# Tuning a nanobody against an AA1-like domain-containing protein

The binder covers a patch of strands and neighbouring loops on an AA1-like domain-containing protein from Sordariales, where exposed backbone lies beside hydrophobic side chains. Structures and changes in binding all come from computer prediction, not laboratory measurement.

Target sequence: MPSHLNHLLLISITLLHITYASSPPTWTFTAYPLPSCASEPTISLNGTGEVECTETAQQMRSYRFSATTETATNWSYSVRLYDQKECLYLSMIHDERDGECQGVGFWSWNVFGFER

Starting nanobody (VHH): QVQLQESGGGLVQAGGSLRLSCAASGSTSLIKARGWYRQAPGKEREFVAGITSDGSTNYADSVKGRFTISRDNAKNTVYLQMNSLKPEDTAVYYCAVSGVDMTPVFLPLRGLYQYWGQGTQVTVSS

Computed backbone of the complex, before any changes:
């Protein structure tokens, strides 16, 4: 085969490997009916992708959130916490203190993607 | 990205059976849970049945004992076997999938489902 065809094949293999190597970011969300993450959480989820408005069965008082970042795109996730059901009255947007317990009262939440 | 295609809907007499299928394509390795929702005219979309990646199932009370969710991982397909159909089961049935890990308990929280099919009509005549 001509040498330029070998270069095209190598480039194609390299581009394919780059696209296969990329994994989507993941996130973890725990929420607590007591302040200071003081009890067992009643919400404990992990996954990938955005989450549309989701209601809690009781008022939450604290939470923890963390997310990984996809290296190639700098894509990641965060969470919004709302004072009332139906994602009404935003109380907090997670502020990059991943894994730390944060105090906030909320009845609904969503997970959104963004570029860091 | 995940694409979902439902099939198997149609018209059936009360007491009859139908089997719905939902084939997934695209980034299917991200799927942690699969489920079925339905929407009757003038009503909100409601949960019907779901299955997690570990095989745990959950059903709405209105369908327990009559409907069975199952999956074929090699085909990236989830099924809903619907037996003893009633006119009240008439609805558009939607397949939905989630990238959220719901083990050990399936969570029928609509906000957790990121990808939805276009729906298949099921009509049960009396």
């Amino acid at each position: 085969m001509p040498s330029h065809l070998n270069h095209l094949l190598l480039i194609s293999i390299t581009l394919l490997h780059i696209t296969y190597a990329s994994s989507p970011p993941t996130w973890t969300f725990t929420a607590y009916p007591l302040p200071s993450c003081a009890s067992e959480p009643t919400i404990s989820l992990n996954g990938t992708g955005e989450v549309e408005c989701t209601e809690t069965a009781q008022q939450m008082r604290s939470y923890r959130f963390s997310a990984t970042t996809e290296t190639a795109t700098n894509w990641s996730y965060s969470v919004r916490l709302y004072d009332q059901k139906e994602c009404l009255y935003l109380s907090m947007i997670h502020d990059e203190r991943d894994g730390e317990c944060q105090g906030v009262g909320f009845w609904s939440w969503n997970v959104f993607g963004f570029e860091r | 990205q995940v694409q979902l295609q439902e099939s198997g809907g149609g018209l059936v007499q009360a007491g009859g059976s139908l089997r719905l299928s939902c084939a997934a394509s695209g980034s299917t390795s991200l799927i942690k849970a699969r489920g079925w929702y339905r929407q009757a005219p003038g009503k909100e979309r409601e949960f019907v049945a779901g299955i997690t990646s570990d095989g745990s199932t959950n059903y709405a009370d209105s369908v327990k004992g009559r409907f069975t969710i199952s999956r074929d991982n090699a085909k990236n397909t989830v099924y809903l076997q619907m037996n003893s159909l009633k006119p009240e089961d008439t609805a558009v049935y939607y397949c939905a999938v989630s990238g959220v890990d719901m083990t050990p308990v399936f969570l029928p929280l609509r906000g957790l489902y990121q990808y939805w099919g276009q729906g298949t009509q099921v009509t049960v005549s009396s």

Numbering runs sequentially along each chain, not by an antibody scheme. Binder L30, in CDR1, rests against target P24 and T48, while CDR3 supplies the other contacts and holds every position changed below. Each candidate is made from the parent sequence, the best design so far.

## G99S

Q: Binder G99 forms a backbone-to-backbone hydrogen bond with target T48. How does G99S change affinity for the target?

A: It probably leaves predicted affinity unchanged, so the parent sequence stays. Serine keeps that bond and also bonds to the T48 backbone through its side chain. The hydroxyl may merely trade water for a protein partner, with little net gain.

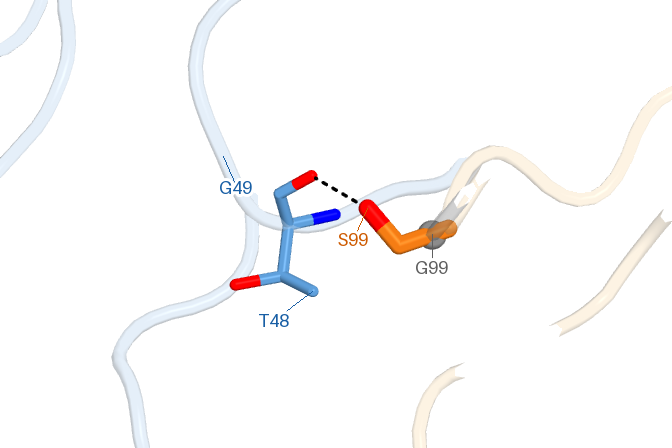
G99S beside target T48 and G49, with the old side chain gray, the new one orange and target residues blue. Dashes in these pictures mark polar contacts in a single prediction; the discussion ignores those that don't recur across predictions.

## G111Y

Q: Binder G111 pairs its backbone with that of target E52. Assume G111Y is introduced. Is binding predicted to drop?

A: Yes, it is predicted to drop sharply, and the change is discarded. The binder can no longer be placed reliably on the target. The close approach of the two backbones may leave no room for an aromatic ring.

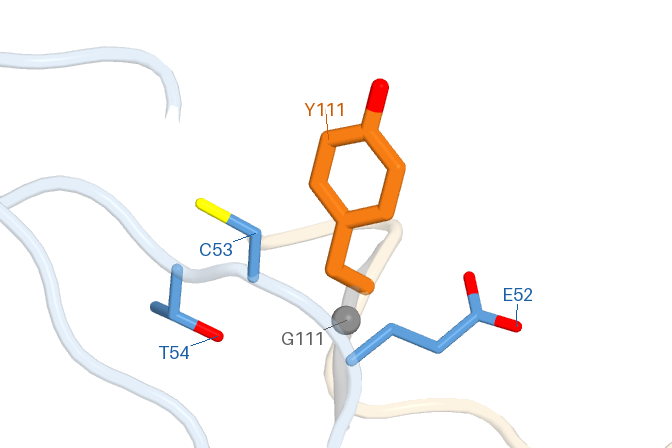
G111Y with target E52, C53 and T54.

## G99D+D101E+G111L

Q: Binder G99, D101 and G111 make backbone hydrogen bonds with target T48, N46 and E52, respectively, and D101 also leans against N46. Does G99D+D101E+G111L affect binding?

A: It seems to: predicted binding weakens greatly, and the parent sequence stands. No trustworthy complex emerges. Losing G111 is a plausible cause given G111Y, but the three effects cannot be separated.

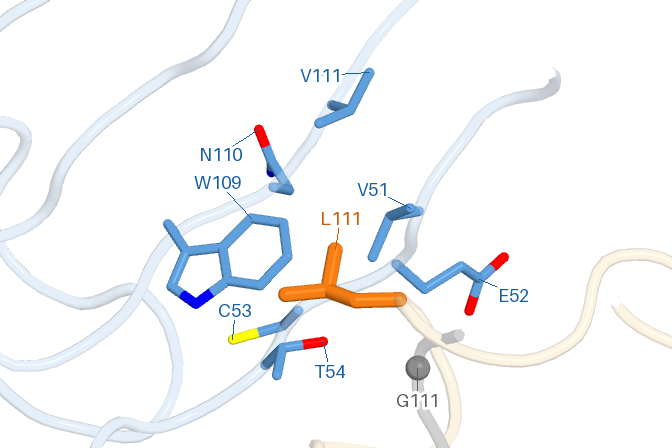
G111L laid onto the parent's pose, near target V51, E52, C53, T54 and W109.

## G111D

Q: Suppose G111D replaces the binder glycine that bonds to the backbone of target E52. Would that be an upgrade for binding?

A: No, it is a large predicted downgrade, so glycine stays. The binding geometry becomes uncertain. Repulsion from E52 could contribute, but neutral tyrosine also fares badly, suggesting a need for glycine's small size or backbone freedom.

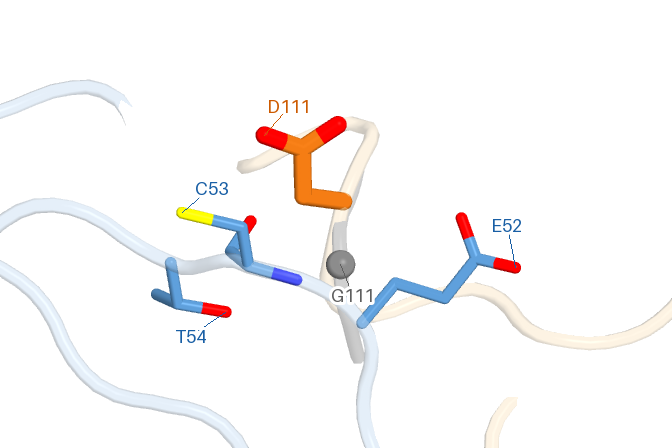
G111D beside target E52, C53 and T54.

## V100L+G111W+L112W

Q: Binder V100 touches target W27 and L45, binder G111 bonds to target E52, and binder L112 lies against target V51 and W109. Evaluate the effect of V100L+G111W+L112W on affinity.

A: Predicted affinity decreases steeply, and the candidate is dropped. Its contacts cannot be read with confidence. All three residues grow, which may crowd the interface, though replacing G111 could be enough by itself.

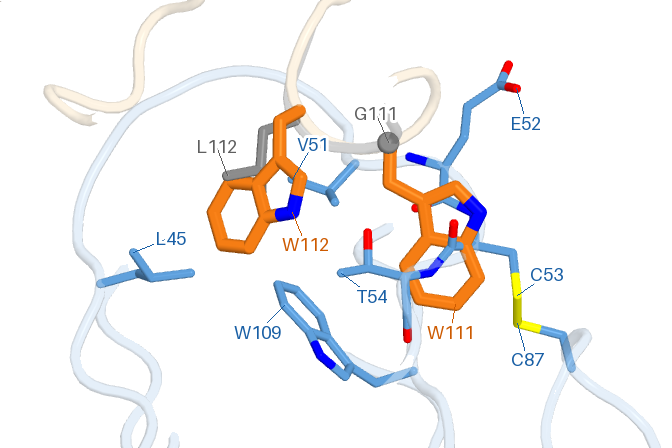
G111W and L112W laid onto the parent's pose, among target residues including L45, V51, E52 and W109.

## V100Q

Q: Binder V100 sits against the hydrophobic target residues W27 and L45. How does V100Q change affinity?

A: The prediction is that it lowers affinity, so valine is retained. Glutamine still touches W27 and bonds to the backbone of target T48, but leaves L45. Binder F106 gains contact with target I43 and L45, and binder L112 also reaches L45. Meanwhile, binder D101 stops packing against target N46, and binder Q114 loses its bond to T48. The gains apparently do not repay these losses and the cost of putting a polar amide on a nonpolar patch.

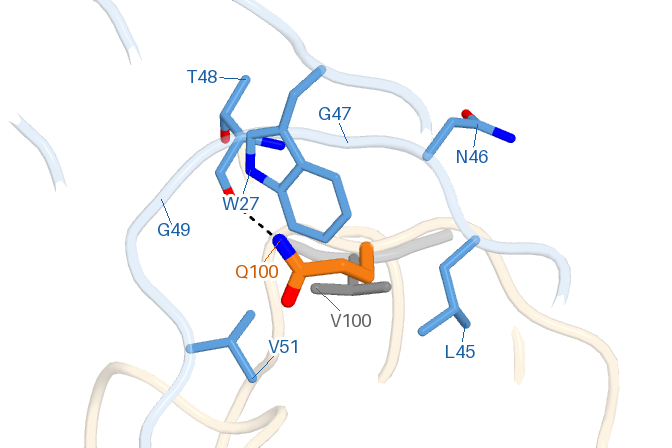
V100Q with target residues including W27, L45, N46 and T48.

## L112A

Q: Binder L112 nestles against target V51 and W109. If L112A is introduced, is binding predicted to drop?

A: Yes, a large drop is predicted, and leucine stays. The candidate has no dependable placement on the target. Alanine's methyl group is probably too short to cover the hydrophobic surface that leucine buries.

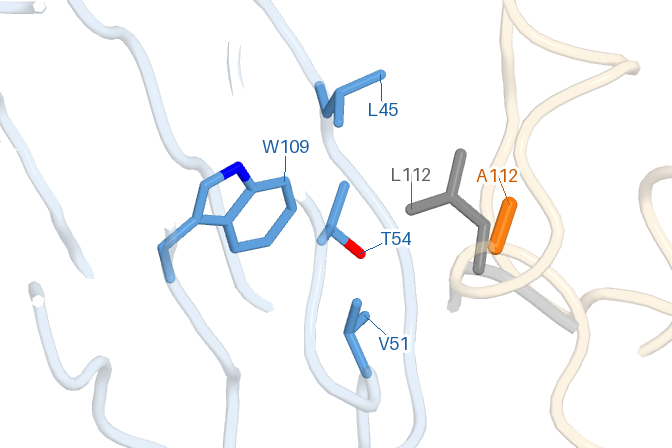
L112A laid onto the parent's pose, with target L45, V51, T54 and W109.

## V100Y+D101E+L112S

Q: Binder V100 contacts target W27 and L45, binder D101 pairs with target N46, and binder L112 meets target V51 and W109. Tell me whether V100Y+D101E+L112S affects binding.

A: It appears to: modelled binding is much weaker, and none of the changes is kept. How the chains meet is unresolved. Serine may remove the same hydrophobic packing as L112A, although the other changes could add to the loss.

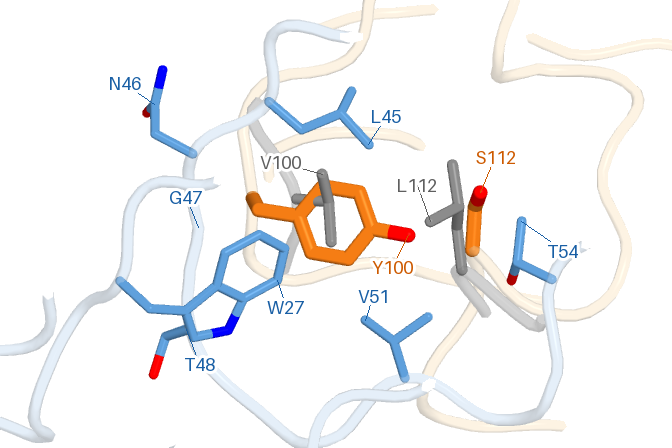
V100Y and L112S laid onto the parent's pose, near target W27, L45, N46 and V51.

## G111I

Q: Suppose G111I is swapped in where the binder's backbone meets that of target E52. Would that be an upgrade?

A: No, the computed result is a severe downgrade, and the parent sequence remains. There is no reliable bound arrangement. Aromatic, acidic and branched aliphatic replacements now give the same result, suggesting that the difficulty is having a side chain here.

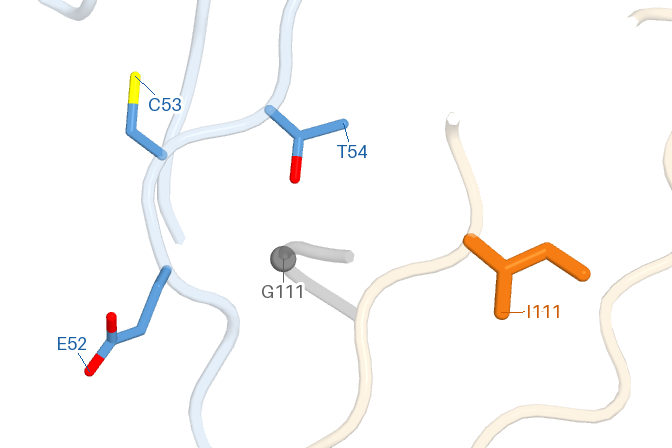
G111I laid onto the parent's pose, beside target E52, C53 and T54.

## Q114L

Q: Binder Q114 hydrogen-bonds to the backbone of target T48 and E50 and rests on target G49. Evaluate the effect of Q114L on affinity.

A: Expected affinity decreases greatly, so glutamine stays. The modelled complex is too uncertain to interpret. Leucine's side chain cannot form hydrogen bonds, so the change probably releases a hold on this target loop.

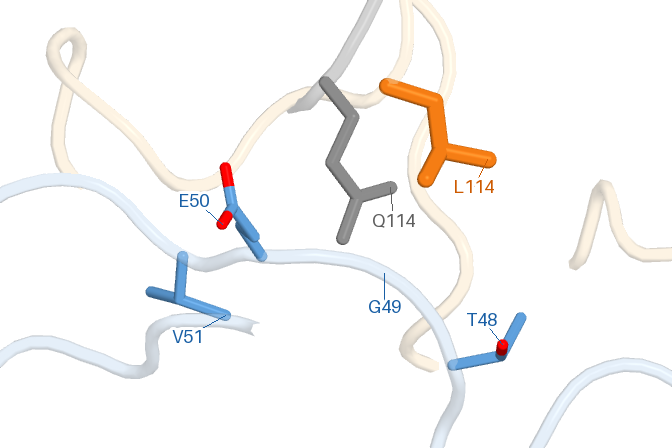
Q114L laid onto the parent's pose, with target T48, G49, E50 and V51.

## G99Q+L109R+Q114H

Q: Binder G99 bonds to target T48, binder L109 touches target T54, and binder Q114 engages the target loop from T48 to E50. How does G99Q+L109R+Q114H change affinity?

A: It is predicted to lower affinity by a wide margin, and the candidate is set aside. No clear binding mode remains. Histidine may fail to reproduce the bonds of Q114, but none of these changes is tested alone.

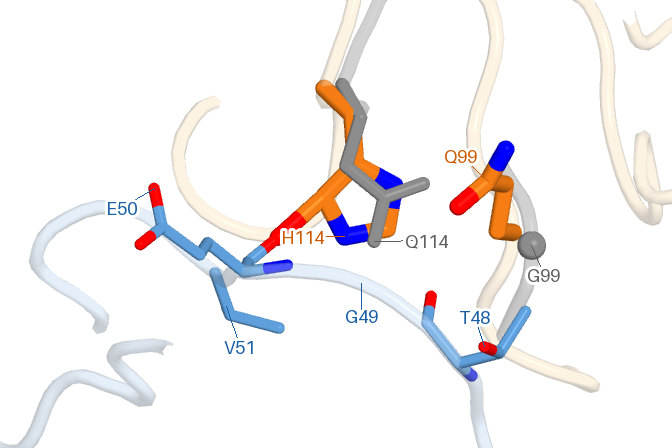
Q114H and G99Q with target T48, G49, E50 and V51.

## V100S

Q: Assume V100S replaces the binder valine lying against target W27 and L45. Is binding predicted to drop?

A: Yes, it is predicted to drop heavily, and valine is kept. The binder's position becomes doubtful. Together with V100Q, this suggests a need for nonpolar bulk, some of which the longer glutamine can still supply.

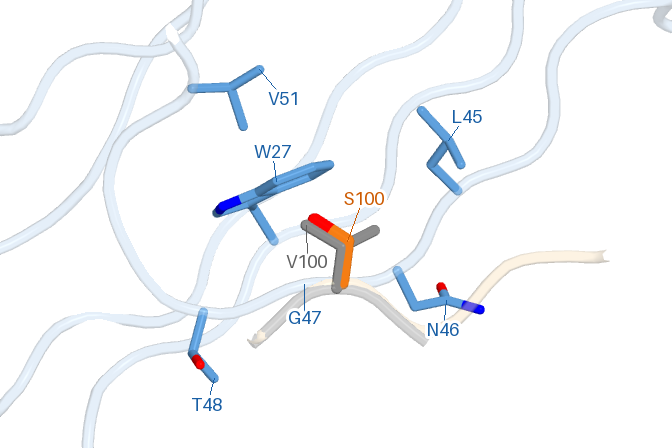
V100S among target residues including W27, L45, N46 and T48.

## L107F

Q: Binder L107 only grazes target L45. Tell me whether L107F affects binding.

A: It seems to: predicted binding improves greatly, and this candidate becomes the parent sequence. F107 itself has no consistent contact with the target, but binder F106 and L112 now both press against L45. The ring may help shape CDR3 so that these residues fit better, although the contacts do not establish this.

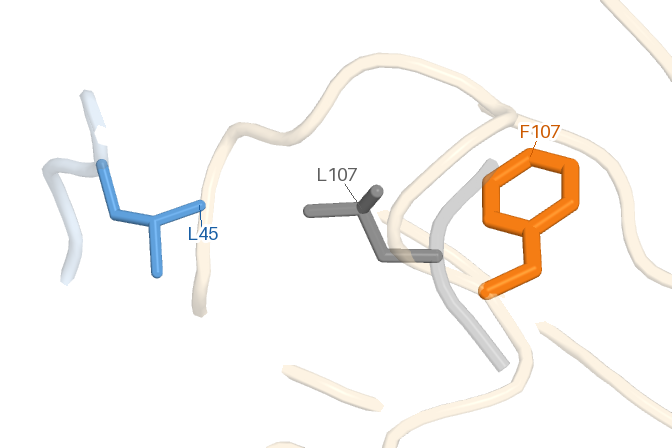
L107F with target L45.

## F106Y+G111R+L112F

Q: Binder F106 now touches target I43 and L45, binder G111 bonds to target E52, and binder L112 covers target L45, V51 and W109. Suppose F106Y+G111R+L112F is swapped in. Would that be an upgrade?

A: No, it is a major predicted downgrade, so the parent sequence keeps only L107F. No convincing complex is obtained. This matches every other replacement of G111, leaving the effects of the two aromatic changes unknown.

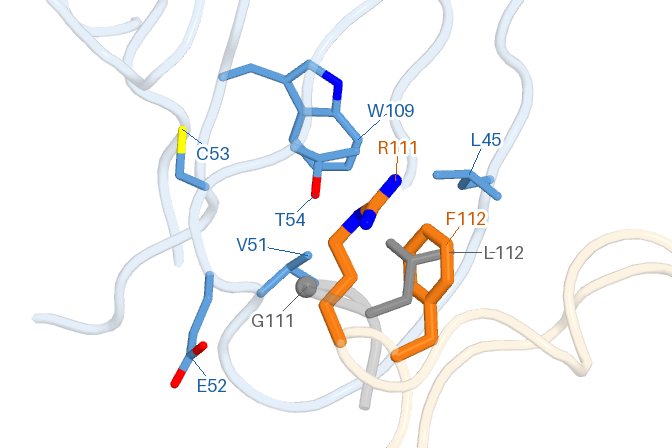
L112F and G111R near target L45, V51, E52 and W109.

## G99Y+D101H+F106Q

Q: Binder G99 and D101 pair with the backbone of target T48 and N46, while binder F106 contacts target I43 and L45. Evaluate the effect of G99Y+D101H+F106Q on affinity.

A: Predicted affinity increases, and all three changes join the parent sequence. Y99 keeps the backbone bond and adds packing against T48, and H101 preserves both the bond and the packing with N46. Q106 only brushes target S44 and L45, and binder Q114 loses contact with target G49 while keeping its hydrogen bonds. Tyrosine's added surface may help, as might removing aspartate's charge, but no single change can be credited.

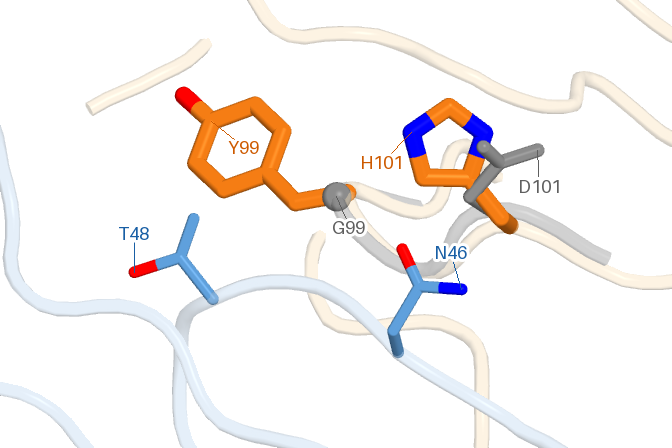
D101H and G99Y with target N46 and T48.

## The resulting design: G99Y+D101H+F106Q+L107F

This is the best design overall. It is predicted to bind far better than the starting nanobody, and its interface is modelled with confidence.

Final sequence: QVQLQESGGGLVQAGGSLRLSCAASGSTSLIKARGWYRQAPGKEREFVAGITSDGSTNYADSVKGRFTISRDNAKNTVYLQMNSLKPEDTAVYYCAVSYVHMTPVQFPLRGLYQYWGQGTQVTVSS

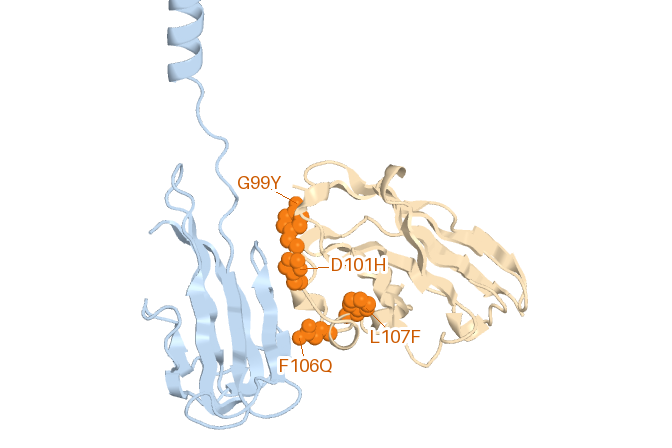
The whole final complex, with the target pale blue, the binder pale orange and the side chains that differ from the start as orange spheres.

## What this target wants from a binder

The predictions favor a CDR3 whose backbone, at positions 99, 101 and 111, pairs with that of target T48, N46 and E52. Binder position 111 appears to need glycine. Positions 99 and 101 are more permissive, since the pairing survives with serine or tyrosine at 99 and histidine at 101.

Beside these bonds, the predictions favor medium-sized hydrophobic side chains: binder V100 against target W27 and L45, and binder L112 against target L45, V51 and W109. Glutamine at binder 114 supplies an amide for the backbone of target T48 and E50. Binder L30 and L109 touch target P24 and T54, though their importance is not isolated. Phenylalanine is favored at binder 107, apparently indirectly, and binder Y99, H101 and Q106 are favored as a set.

On the same computed evidence, the things to avoid in the binder are replacing G111, making position 100 polar, trimming L112 and removing the hydrogen-bonding side chain of Q114.